# Mutating a minibinder against an acyl-CoA thioesterase

The target is an acyl-CoA thioesterase from the Terrabacteria group.

Target sequence: MPSAPSSPTSVSDACDHVETLRVRYSDTDAQGIVHHSNYFRWLEESRIGWLEAIGQPYGQLTERGIYLPLTACSCTFQAPVYAGERVDVHLSLDEVTRARVDLTYEILRSEQVTATAASTHAYVDAAGRPLRLKRDDPFWLALQED

Starting binder sequence: SSLEGYSLSEDFDNPEKGVEITVKRHGSIPTITLKNKDKLSVDEIVKLVNEATEKAEKEFEKELQ

This is the structural model for those sequences.
Amino acid sequence: MPSAPSSPTSVSDACDHVETLRVRYSDTDAQGIVHHSNYFRWLEESRIGWLEAIGQPYGQLTERGIYLPLTACSCTFQAPVYAGERVDVHLSLDEVTRARVDLTYEILRSEQVTATAASTHAYVDAAGRPLRLKRDDPFWLALQED
Amino acid sequence: SSLEGYSLSEDFDNPEKGVEITVKRHGSIPTITLKNKDKLSVDEIVKLVNEATEKAEKEFEKELQ
Repeated sequence: MPSAPSSPTSVSDACDHVETLRVRYSDTDAQGIVHHSNYFRWLEESRIGWLEAIGQPYGQLTERGIYLPLTACSCTFQAPVYAGERVDVHLSLDEVTRARVDLTYEILRSEQVTATAASTHAYVDAAGRPLRLKRDDPFWLALQED
Repeated sequence: SSLEGYSLSEDFDNPEKGVEITVKRHGSIPTITLKNKDKLSVDEIVKLVNEATEKAEKEFEKELQ
């Protein structure tokens, strides 16, 4: 008879992408604590990695005239991260429409959440004007997949 | 030291442009939020967040004194 699945929940298997990053000494202050501003760079790296993982690398999107500027972002810092550590950024799609995508993030050190974040990205063309993804656009179709 | 938030703006004369950065604390847990109307790059935002954080820390120190 099948047993119930064992499910430790310290690492979310419900997130859409995990990006592992090494903390550089240049990212830290004199005490070796990562500057909070650097977390926004980590969020961007995780988005780039996520786009590659779903087959929609950002360079190909921009070649097709689709840009994803960051329009809003938040980050709450629950514990410090130190130089020389690794962090895992767990990225999840929150709300996805043909006009924007909202993402959430958990930033883990050694499987413990050290920060949480959210970001909003509008689709725009090369001139920065709002863009609505067509229903048959490969990017829109990729955003609809599990 | 459960201080209220402190908001800093890197603004332009037009309220529909610019970047708004807010640094808040609840106890020892800071939250940074931003709105990026000019669609500045993350590298540009990192510089502004550093500036906002430094200013916020100075203001928090004043409120404790």

All structures and changes in binding described here are computed predictions, not measurements.

## Lys24Glu + Pro30Ile + Lys35Ile

The first parent is the starting binder. In its third strand, Pro30 rests against target His36 and Phe77, making a backbone hydrogen bond with the latter, while Lys35 grazes target Thr71 and Ala72. Lys24, in the second strand, has no lasting contact. Are these mutations harmful or helpful to the complex?

Helpful, the prediction says, and this mutant becomes the parent. The contacts are unchanged and do not explain the gain. Isoleucine suits a strand better than proline does, which may contribute.

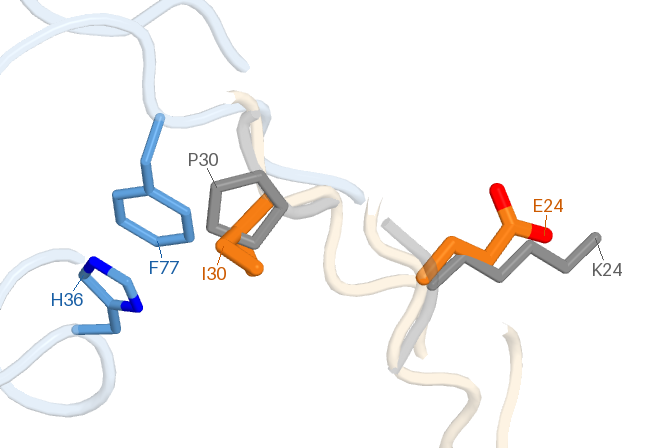
Pro30Ile and Lys24Glu with target His36 and Phe77, showing old side chains in gray, new ones in orange and target residues in blue. Here and below, any dashes link polar atoms that lie close in one sampled model; some don't hold up in repeat predictions, and the text doesn't count them.

## Ile30Val + Val46Asn + Val49Pro

Ile30 lies against target His36 and Phe77. On the binder's helix, Val46 touches target Ser37 and Arg41, and Val49 touches target Ser37 and Phe40. Good or bad for binding?

Very bad, as modelled. Val30 keeps its contacts, but Asn46 only brushes target Glu44 and Pro49 retains just Phe40. Proline probably distorts the helix, while asparagine replaces a nonpolar packing surface with a polar one.

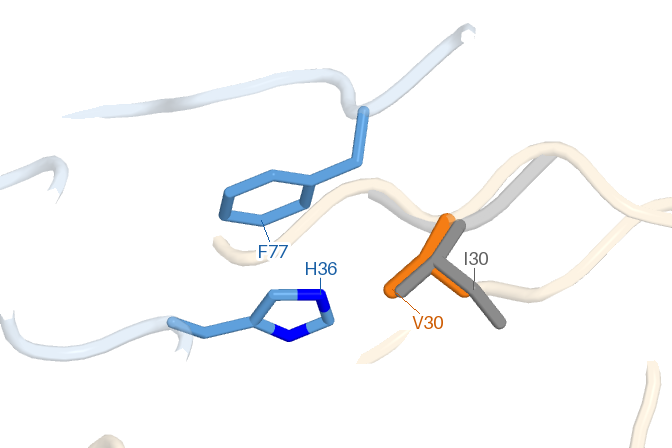
Ile30Val beside target His36 and Phe77.

## Thr31Glu + Leu34Phe + Val49Tyr

In the binder's strand, Thr31 hydrogen-bonds to target Thr76, and Leu34 meets target Cys73 through both side chain and backbone. Val49 touches target Ser37 and Phe40. What is the expected affinity change?

A large predicted decrease. No reliable bound structure emerges, so new contacts are unknown. Two aromatic rings may be too much for the space between strand, helix and target.

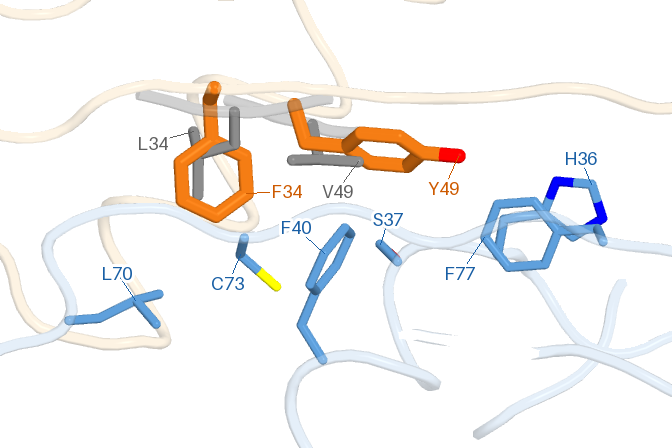
Leu34Phe and Val49Tyr among target Ser37, Phe40 and Cys73.

## Lys39Arg + Asp43Glu + Val46Asn

Binder loop residue Lys39 lies on target Pro69 and Val124. Helix residue Asp43 forms a salt bridge with target Arg41, which Val46 touches along with Ser37. Is binding tightened or loosened?

Greatly loosened, by the look of the model. Arg39 keeps Pro69 and hydrogen-bonds to the backbone of target Gly128, but Glu43 loses the salt bridge and Asn46 touches only Ser37. Letting go of Arg41 at both positions is the likely cost, even though the negative charge remains.

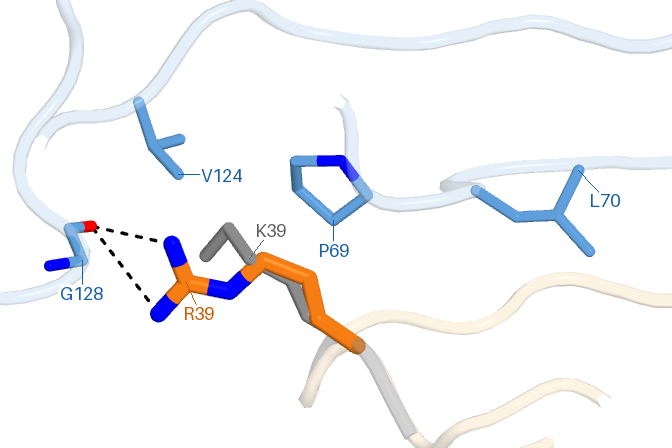
Lys39Arg near target Pro69, Val124 and Gly128.

## Ile32Ala + Leu34Met + Val42Ile

Strand residue Ile32 sits against target Phe40 and Phe77, with a backbone hydrogen bond to Cys75. Leu34 meets target Cys73, and helix residue Val42 touches target Phe40, Arg41 and Glu44. Does this mutant strengthen binding?

No, predicted binding gets much weaker, and the binder cannot be placed with confidence. Alanine could leave a cavity beside the two phenylalanines, though the other mutations may share the blame.

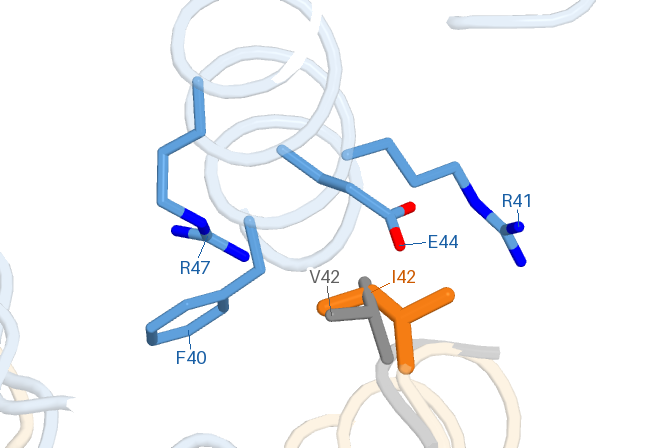
Val42Ile beside target Phe40, Arg41 and Glu44.

## Ile35Lys + Asn36Ala + Lys39Ile

Ile35 grazes target Thr71 and Ala72. Binder Asn36 hydrogen-bonds to the backbone of target Leu70, rests on Thr71 and pairs with its backbone. Lys39 lies on target Pro69 and Val124. What is this likely to do to binding?

Likely nothing, according to the prediction, so the parent stays. Lys35 grazes the same residues, Ala36 keeps only the backbone pairing, and Ile39 keeps Pro69. Binder Ile45 gains packing on target Phe40, while Leu34 loses its packing on Cys73. The asparagine and lysine side chains seem dispensable.

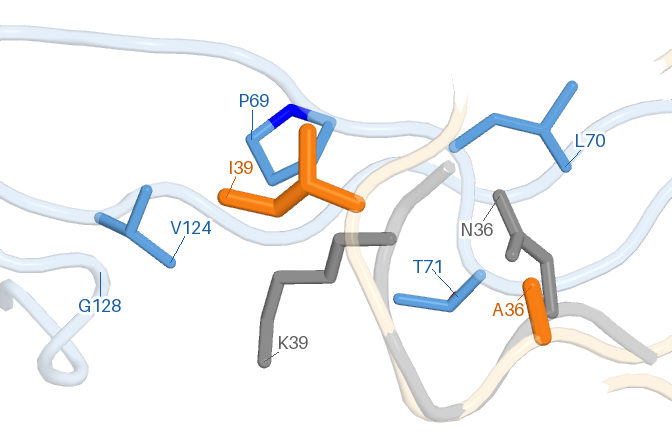
Lys39Ile and Asn36Ala near target Pro69, Leu70, Thr71 and Val124.

## Val42Glu + Val49Tyr + Asn50Leu

Along the binder's helix, Val42 touches target Phe40, Arg41 and Glu44, Val49 touches Ser37 and Phe40, and Asn50 lightly contacts His35 and Ser37. Is this mutant harmful or helpful to the complex?

Very harmful in the prediction, which finds no convincing arrangement for the pair. Glu42 would put a negative charge beside target Glu44, and Tyr49 may crowd the helix away.

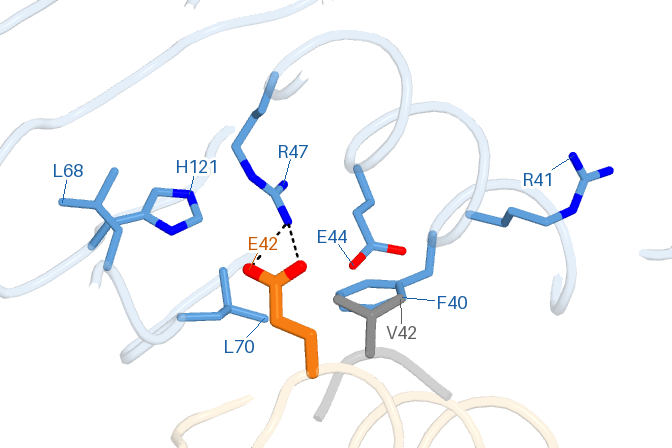
Val42Glu near target Phe40, Arg41, Glu44 and Arg47.

## Ile30Tyr + Ile32Met + Val42Ser

Ile30 and Ile32 share target Phe77, while Ile32 and Val42 share target Phe40. Good or bad for binding?

Predicted to be very bad, with the binding mode left uncertain. Three beta-branched, nonpolar side chains go at once, plausibly spoiling the fit around both target rings.

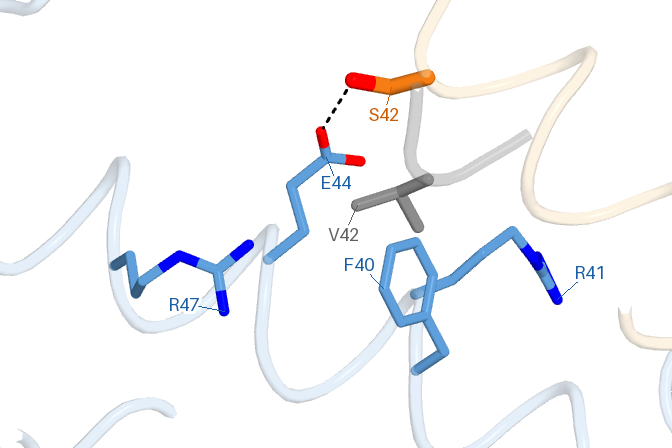
Val42Ser beside target Phe40, Arg41 and Glu44.

## Ile35Asp + Asn36Ser + Ile45Ser

Ile35 skims target Thr71 and Ala72, Asn36 hydrogen-bonds to target Leu70 and Thr71, and helix residue Ile45 just reaches Leu70. What is the expected affinity change?

A steep computed decrease. Ser36 keeps only the backbone bond to Thr71, Asp35 and Ser45 make glancing contacts, and Leu34 stops packing on target Cys73. Similar losses were tolerated with Ala36, so contacts explain little. Aspartate may destabilize the strand, or Ser45 the binder's core.

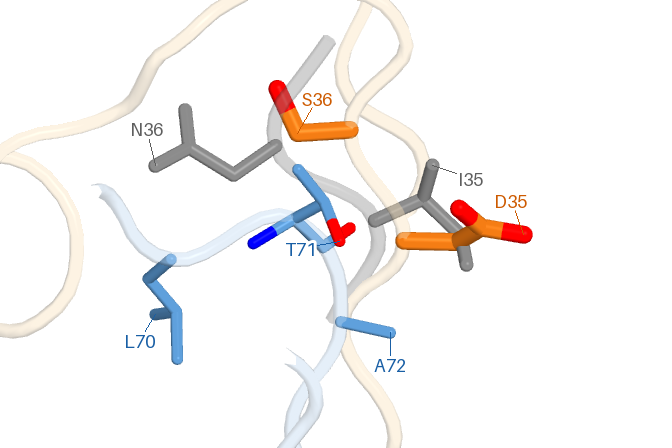
Asn36Ser and Ile35Asp along target Leu70, Thr71 and Ala72.

## Thr31Ile + Leu34Trp + Val42His

Thr31 hydrogen-bonds to target Thr76, Leu34 meets target Cys73, and Val42 touches target Phe40, Arg41 and Glu44. Is binding tightened or loosened?

Sharply loosened, it appears from the prediction, and no trustworthy complex forms. Tryptophan and histidine probably overfill spaces suited to leucine and valine.

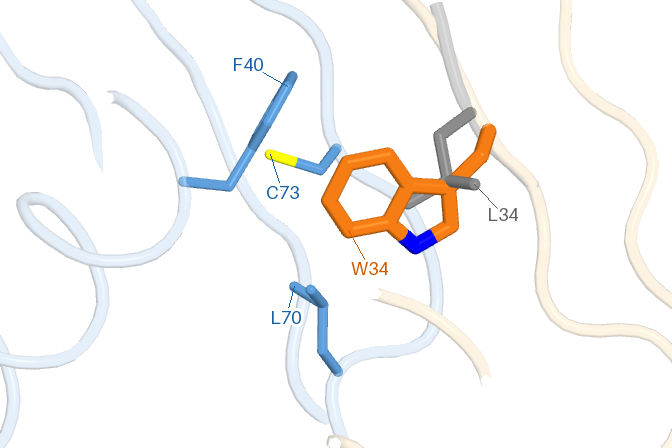
Leu34Trp among target Phe40, Leu70 and Cys73.

## Ser28Arg + Ile30Val + Ile32Gln

Binder loop residue Ser28 brushes target Phe77. Ile30 and Ile32 lie against that ring, also touching target His36 and Phe40, respectively. Does this mutant strengthen binding?

No, binding is predicted to weaken greatly, and the binder's position becomes unclear. A polar glutamine between two phenylalanines is the likeliest cause, although it is not tested alone.

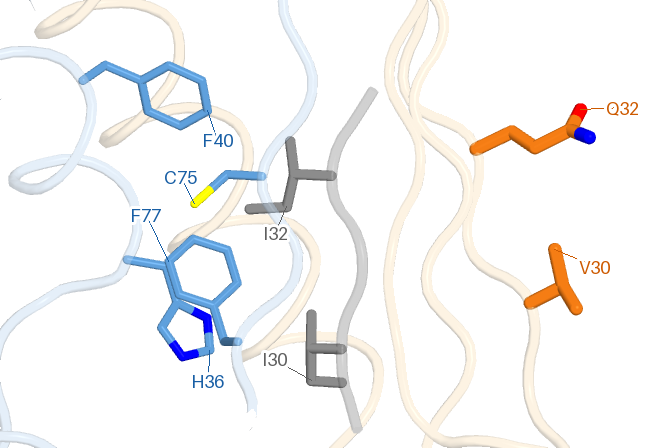
Ile32Gln and Ile30Val, laid onto the parent's pose, near target His36, Phe40, Cys75 and Phe77.

## Ile30Lys + Leu34Met + Ile35Leu

Ile30 rests on target His36 and Phe77, Leu34 meets target Cys73, and Ile35 grazes target Thr71 and Ala72. What is this likely to do to binding?

Likely diminish it severely, going by the model. Lys30 hydrogen-bonds to His36 and keeps its backbone bond, but no longer packs on Phe77. Met34 adds target Leu70, and Leu35 changes little. The new contacts seemingly cannot make up for uncovering Phe77, and methionine's flexibility may also cost something.

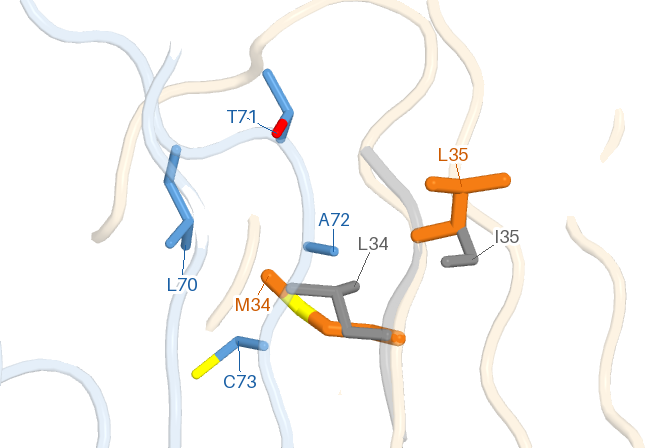
Leu34Met and Ile35Leu along target Leu70, Thr71, Ala72 and Cys73.

## Ile29Lys + Val42Thr + Val49Leu

Strand residue Ile29 skims target Thr76 and Phe77. Val42 touches target Phe40, Arg41 and Glu44, and Val49 touches Ser37 and Phe40. Is this mutant harmful or helpful to the complex?

Harmful in the prediction, though not drastically. Lys29 rests on target Gln78, Leu49 keeps valine's partners, and Thr42 trades Phe40 packing for a hydrogen bond to Glu44. Binder Lys39 loses target Val124. Threonine's valine-like shape may limit the damage from its added polarity.

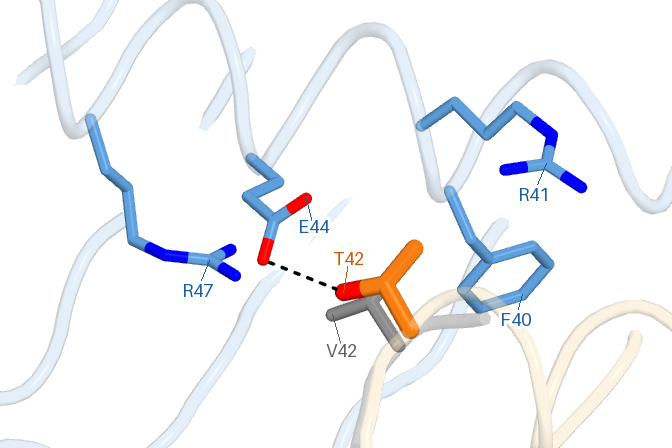
Val42Thr beside target Phe40, Arg41 and Glu44.

## Ile30Ser + Ile35Thr + Asn36Asp

At one end of the binder's strand, Ile30 covers target His36 and Phe77. At the other, Ile35 grazes target Thr71 and Ala72, and Asn36 hydrogen-bonds to Leu70 and Thr71. Good or bad for binding?

Very bad, as computed, with no dependable bound structure. Serine offers little surface to the target's rings, and aspartate cannot donate asparagine's side-chain hydrogen bond, so both ends may loosen.

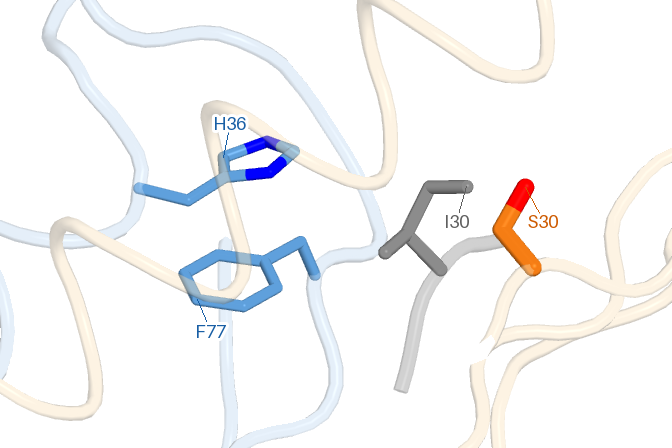
Ile30Ser, laid onto the parent's pose, beside target His36 and Phe77.

## Thr31Arg + Asn36Leu + Lys39Tyr

Thr31 hydrogen-bonds to target Thr76, Asn36 to target Leu70 and Thr71, and Lys39 lies on target Pro69 and Val124. What is the expected affinity change?

None to speak of is predicted, and the parent stays. Arg31 merely brushes target Ser74 through Thr76. Leu36 packs on Leu70 and Thr71 with its backbone bond intact, Tyr39 adds target Gly128, and binder Ile45 gains target Phe40. Either the two lost hydrogen bonds matter little or the new packing offsets them.

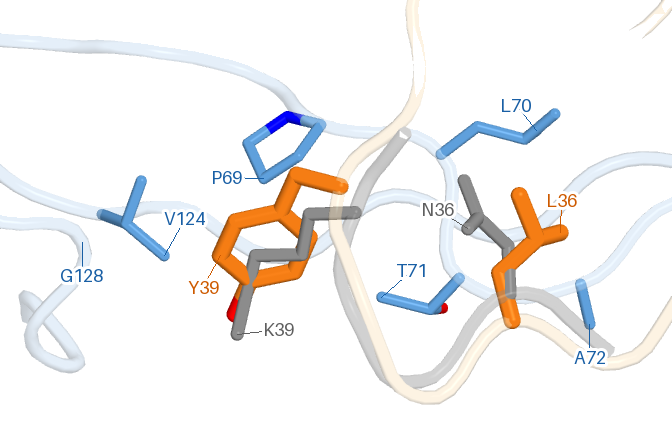
Lys39Tyr and Asn36Leu near target Pro69, Leu70, Thr71, Val124 and Gly128.

## Ile35His + Val42Glu + Val46Tyr

Ile35 grazes target Thr71 and Ala72. Val42 touches target Phe40, Arg41 and Glu44, and Val46 touches Ser37 and Arg41. Is binding tightened or loosened?

Much loosened, to judge by the model. His35 still only grazes. Glu42 forms a salt bridge with target Arg47 but sits near the like-charged Glu44. Tyr46 packs on Phe40 and Arg41 and hydrogen-bonds to Glu44, while binder Asp43 loses its bridge to Arg41. Repulsion and a shifted helix probably outweigh the new bonds.

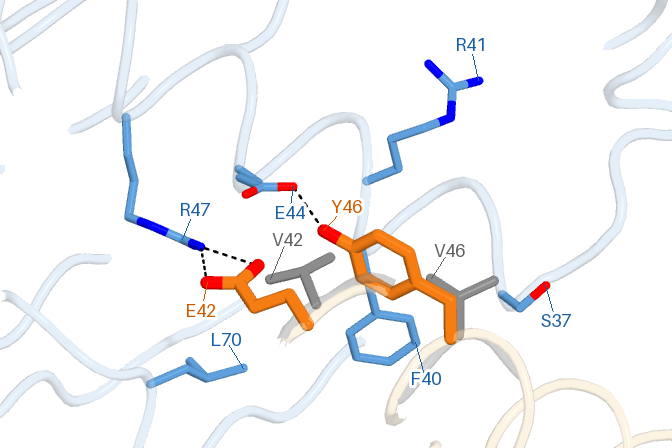
Val42Glu and Val46Tyr among target Phe40, Arg41, Glu44 and Arg47.

## Glu10Phe + Lys17Arg + Asn36Ala

Glu10, in the binder's first strand, and Lys17, in a loop, have no lasting target contact. Asn36 hydrogen-bonds to target Leu70 and Thr71. Does this mutant strengthen binding?

Yes, it strengthens predicted binding and becomes the parent. Phe10 and Arg17 stay off the target, and Ala36 keeps just the backbone bond to Thr71. Binder Ile29 and Ile45 gain packing on target Gln78 and Phe40, while Leu34 and Lys39 lose theirs on Cys73 and Val124. The cause is unclear. Since Asn36Ala also appears in a neutral mutant, the other mutations may help through the binder's fold.

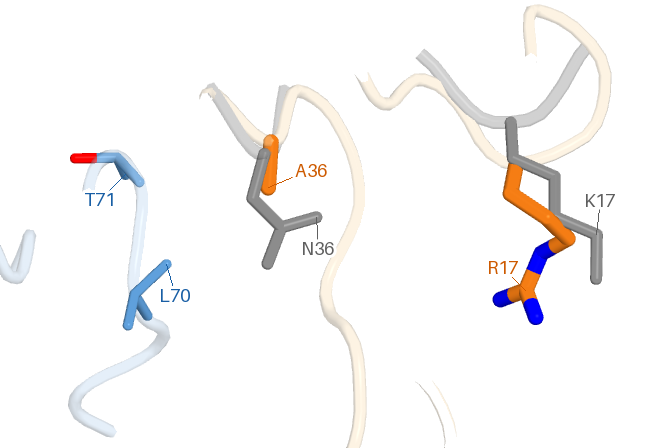
Asn36Ala and Lys17Arg, with target Leu70 and Thr71.

## Ser1Asp + Glu4Gln + Lys39Ile

Ser1 and Glu4, in the binder's opening loop, make no steady target contact. Lys39 now lies only on target Pro69. What is this likely to do to binding?

Likely nothing, by the prediction, so the parent is kept. Asp1 and Gln4 remain uninvolved, Ile39 keeps Pro69, and binder Ala36 gains packing on target Thr71. Position 39 again seems not to need a charge.

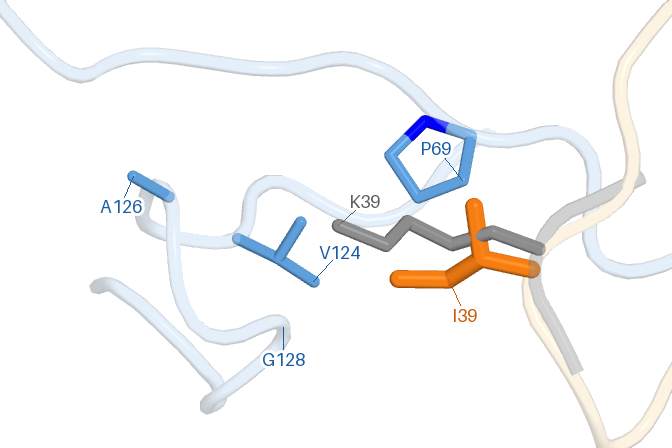
Lys39Ile near target Pro69, Val124, Ala126 and Gly128.

## Ala36His + Asp43Tyr + Asn50Tyr

Binder Ala36 pairs with the backbone of target Thr71, Asp43 forms a salt bridge with target Arg41, and Asn50 hydrogen-bonds to target Ser37. Is this mutant harmful or helpful to the complex?

Predicted to be very harmful, with no credible placement of the binder. The tyrosines remove the salt bridge's charge and add bulk against the target's helix, either of which could be responsible.

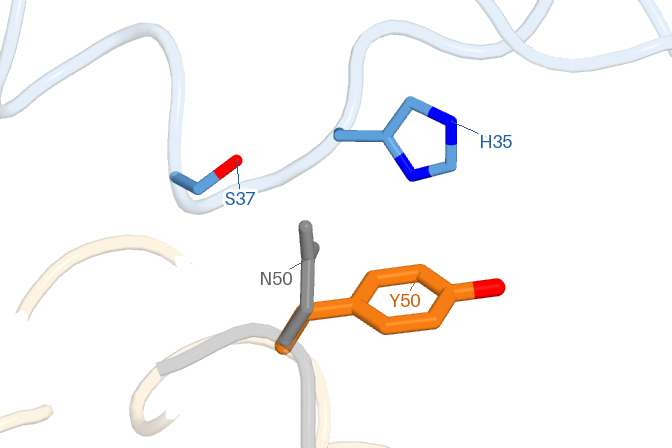
Asn50Tyr near target His35 and Ser37.

## The resulting binder

The best design carries Lys24Glu + Pro30Ile + Lys35Ile and Glu10Phe + Lys17Arg + Asn36Ala. It is predicted to bind better than the starting binder, with a confidently modelled interface.

Final binder sequence: SSLEGYSLSFDFDNPERGVEITVERHGSIITITLIAKDKLSVDEIVKLVNEATEKAEKEFEKELQ

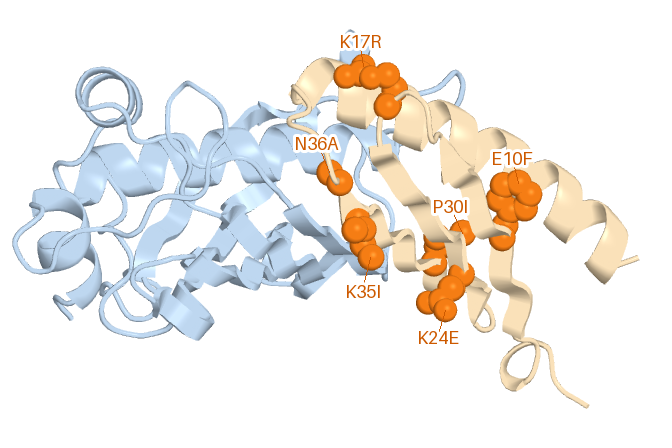
The final complex, with the target in pale blue, the binder in pale orange and side chains that differ from the start as orange spheres.

## What this target wants

Because the mutations come in groups, preferences at single positions are inferences. The predictions favor a binder strand whose backbone at positions 30, 32, 34 and 36 pairs with target Phe77, Cys75, Cys73 and Thr71. They favor isoleucine at 30 and 32, covering target His36, Phe40 and Phe77, and leucine at 34.

On the binder's helix, they favor compact valines at 42, 46 and 49 and isoleucine at 45, against the target surface formed by Ser37, Phe40, Arg41 and Glu44. Asp43 supplies the salt bridge to target Arg41, and Asn50 a hydrogen bond to target Ser37.

Binder positions 31, 36 and 39 look more forgiving, accepting arginine at 31, alanine or leucine at 36, and isoleucine or tyrosine at 39. The predictions disfavor polar or much smaller residues at 30 and 32, aromatic bulk at 34, 42, 46 and 49, proline within the helix, a negative charge beside target Glu44, and loss of the salt bridge to target Arg41.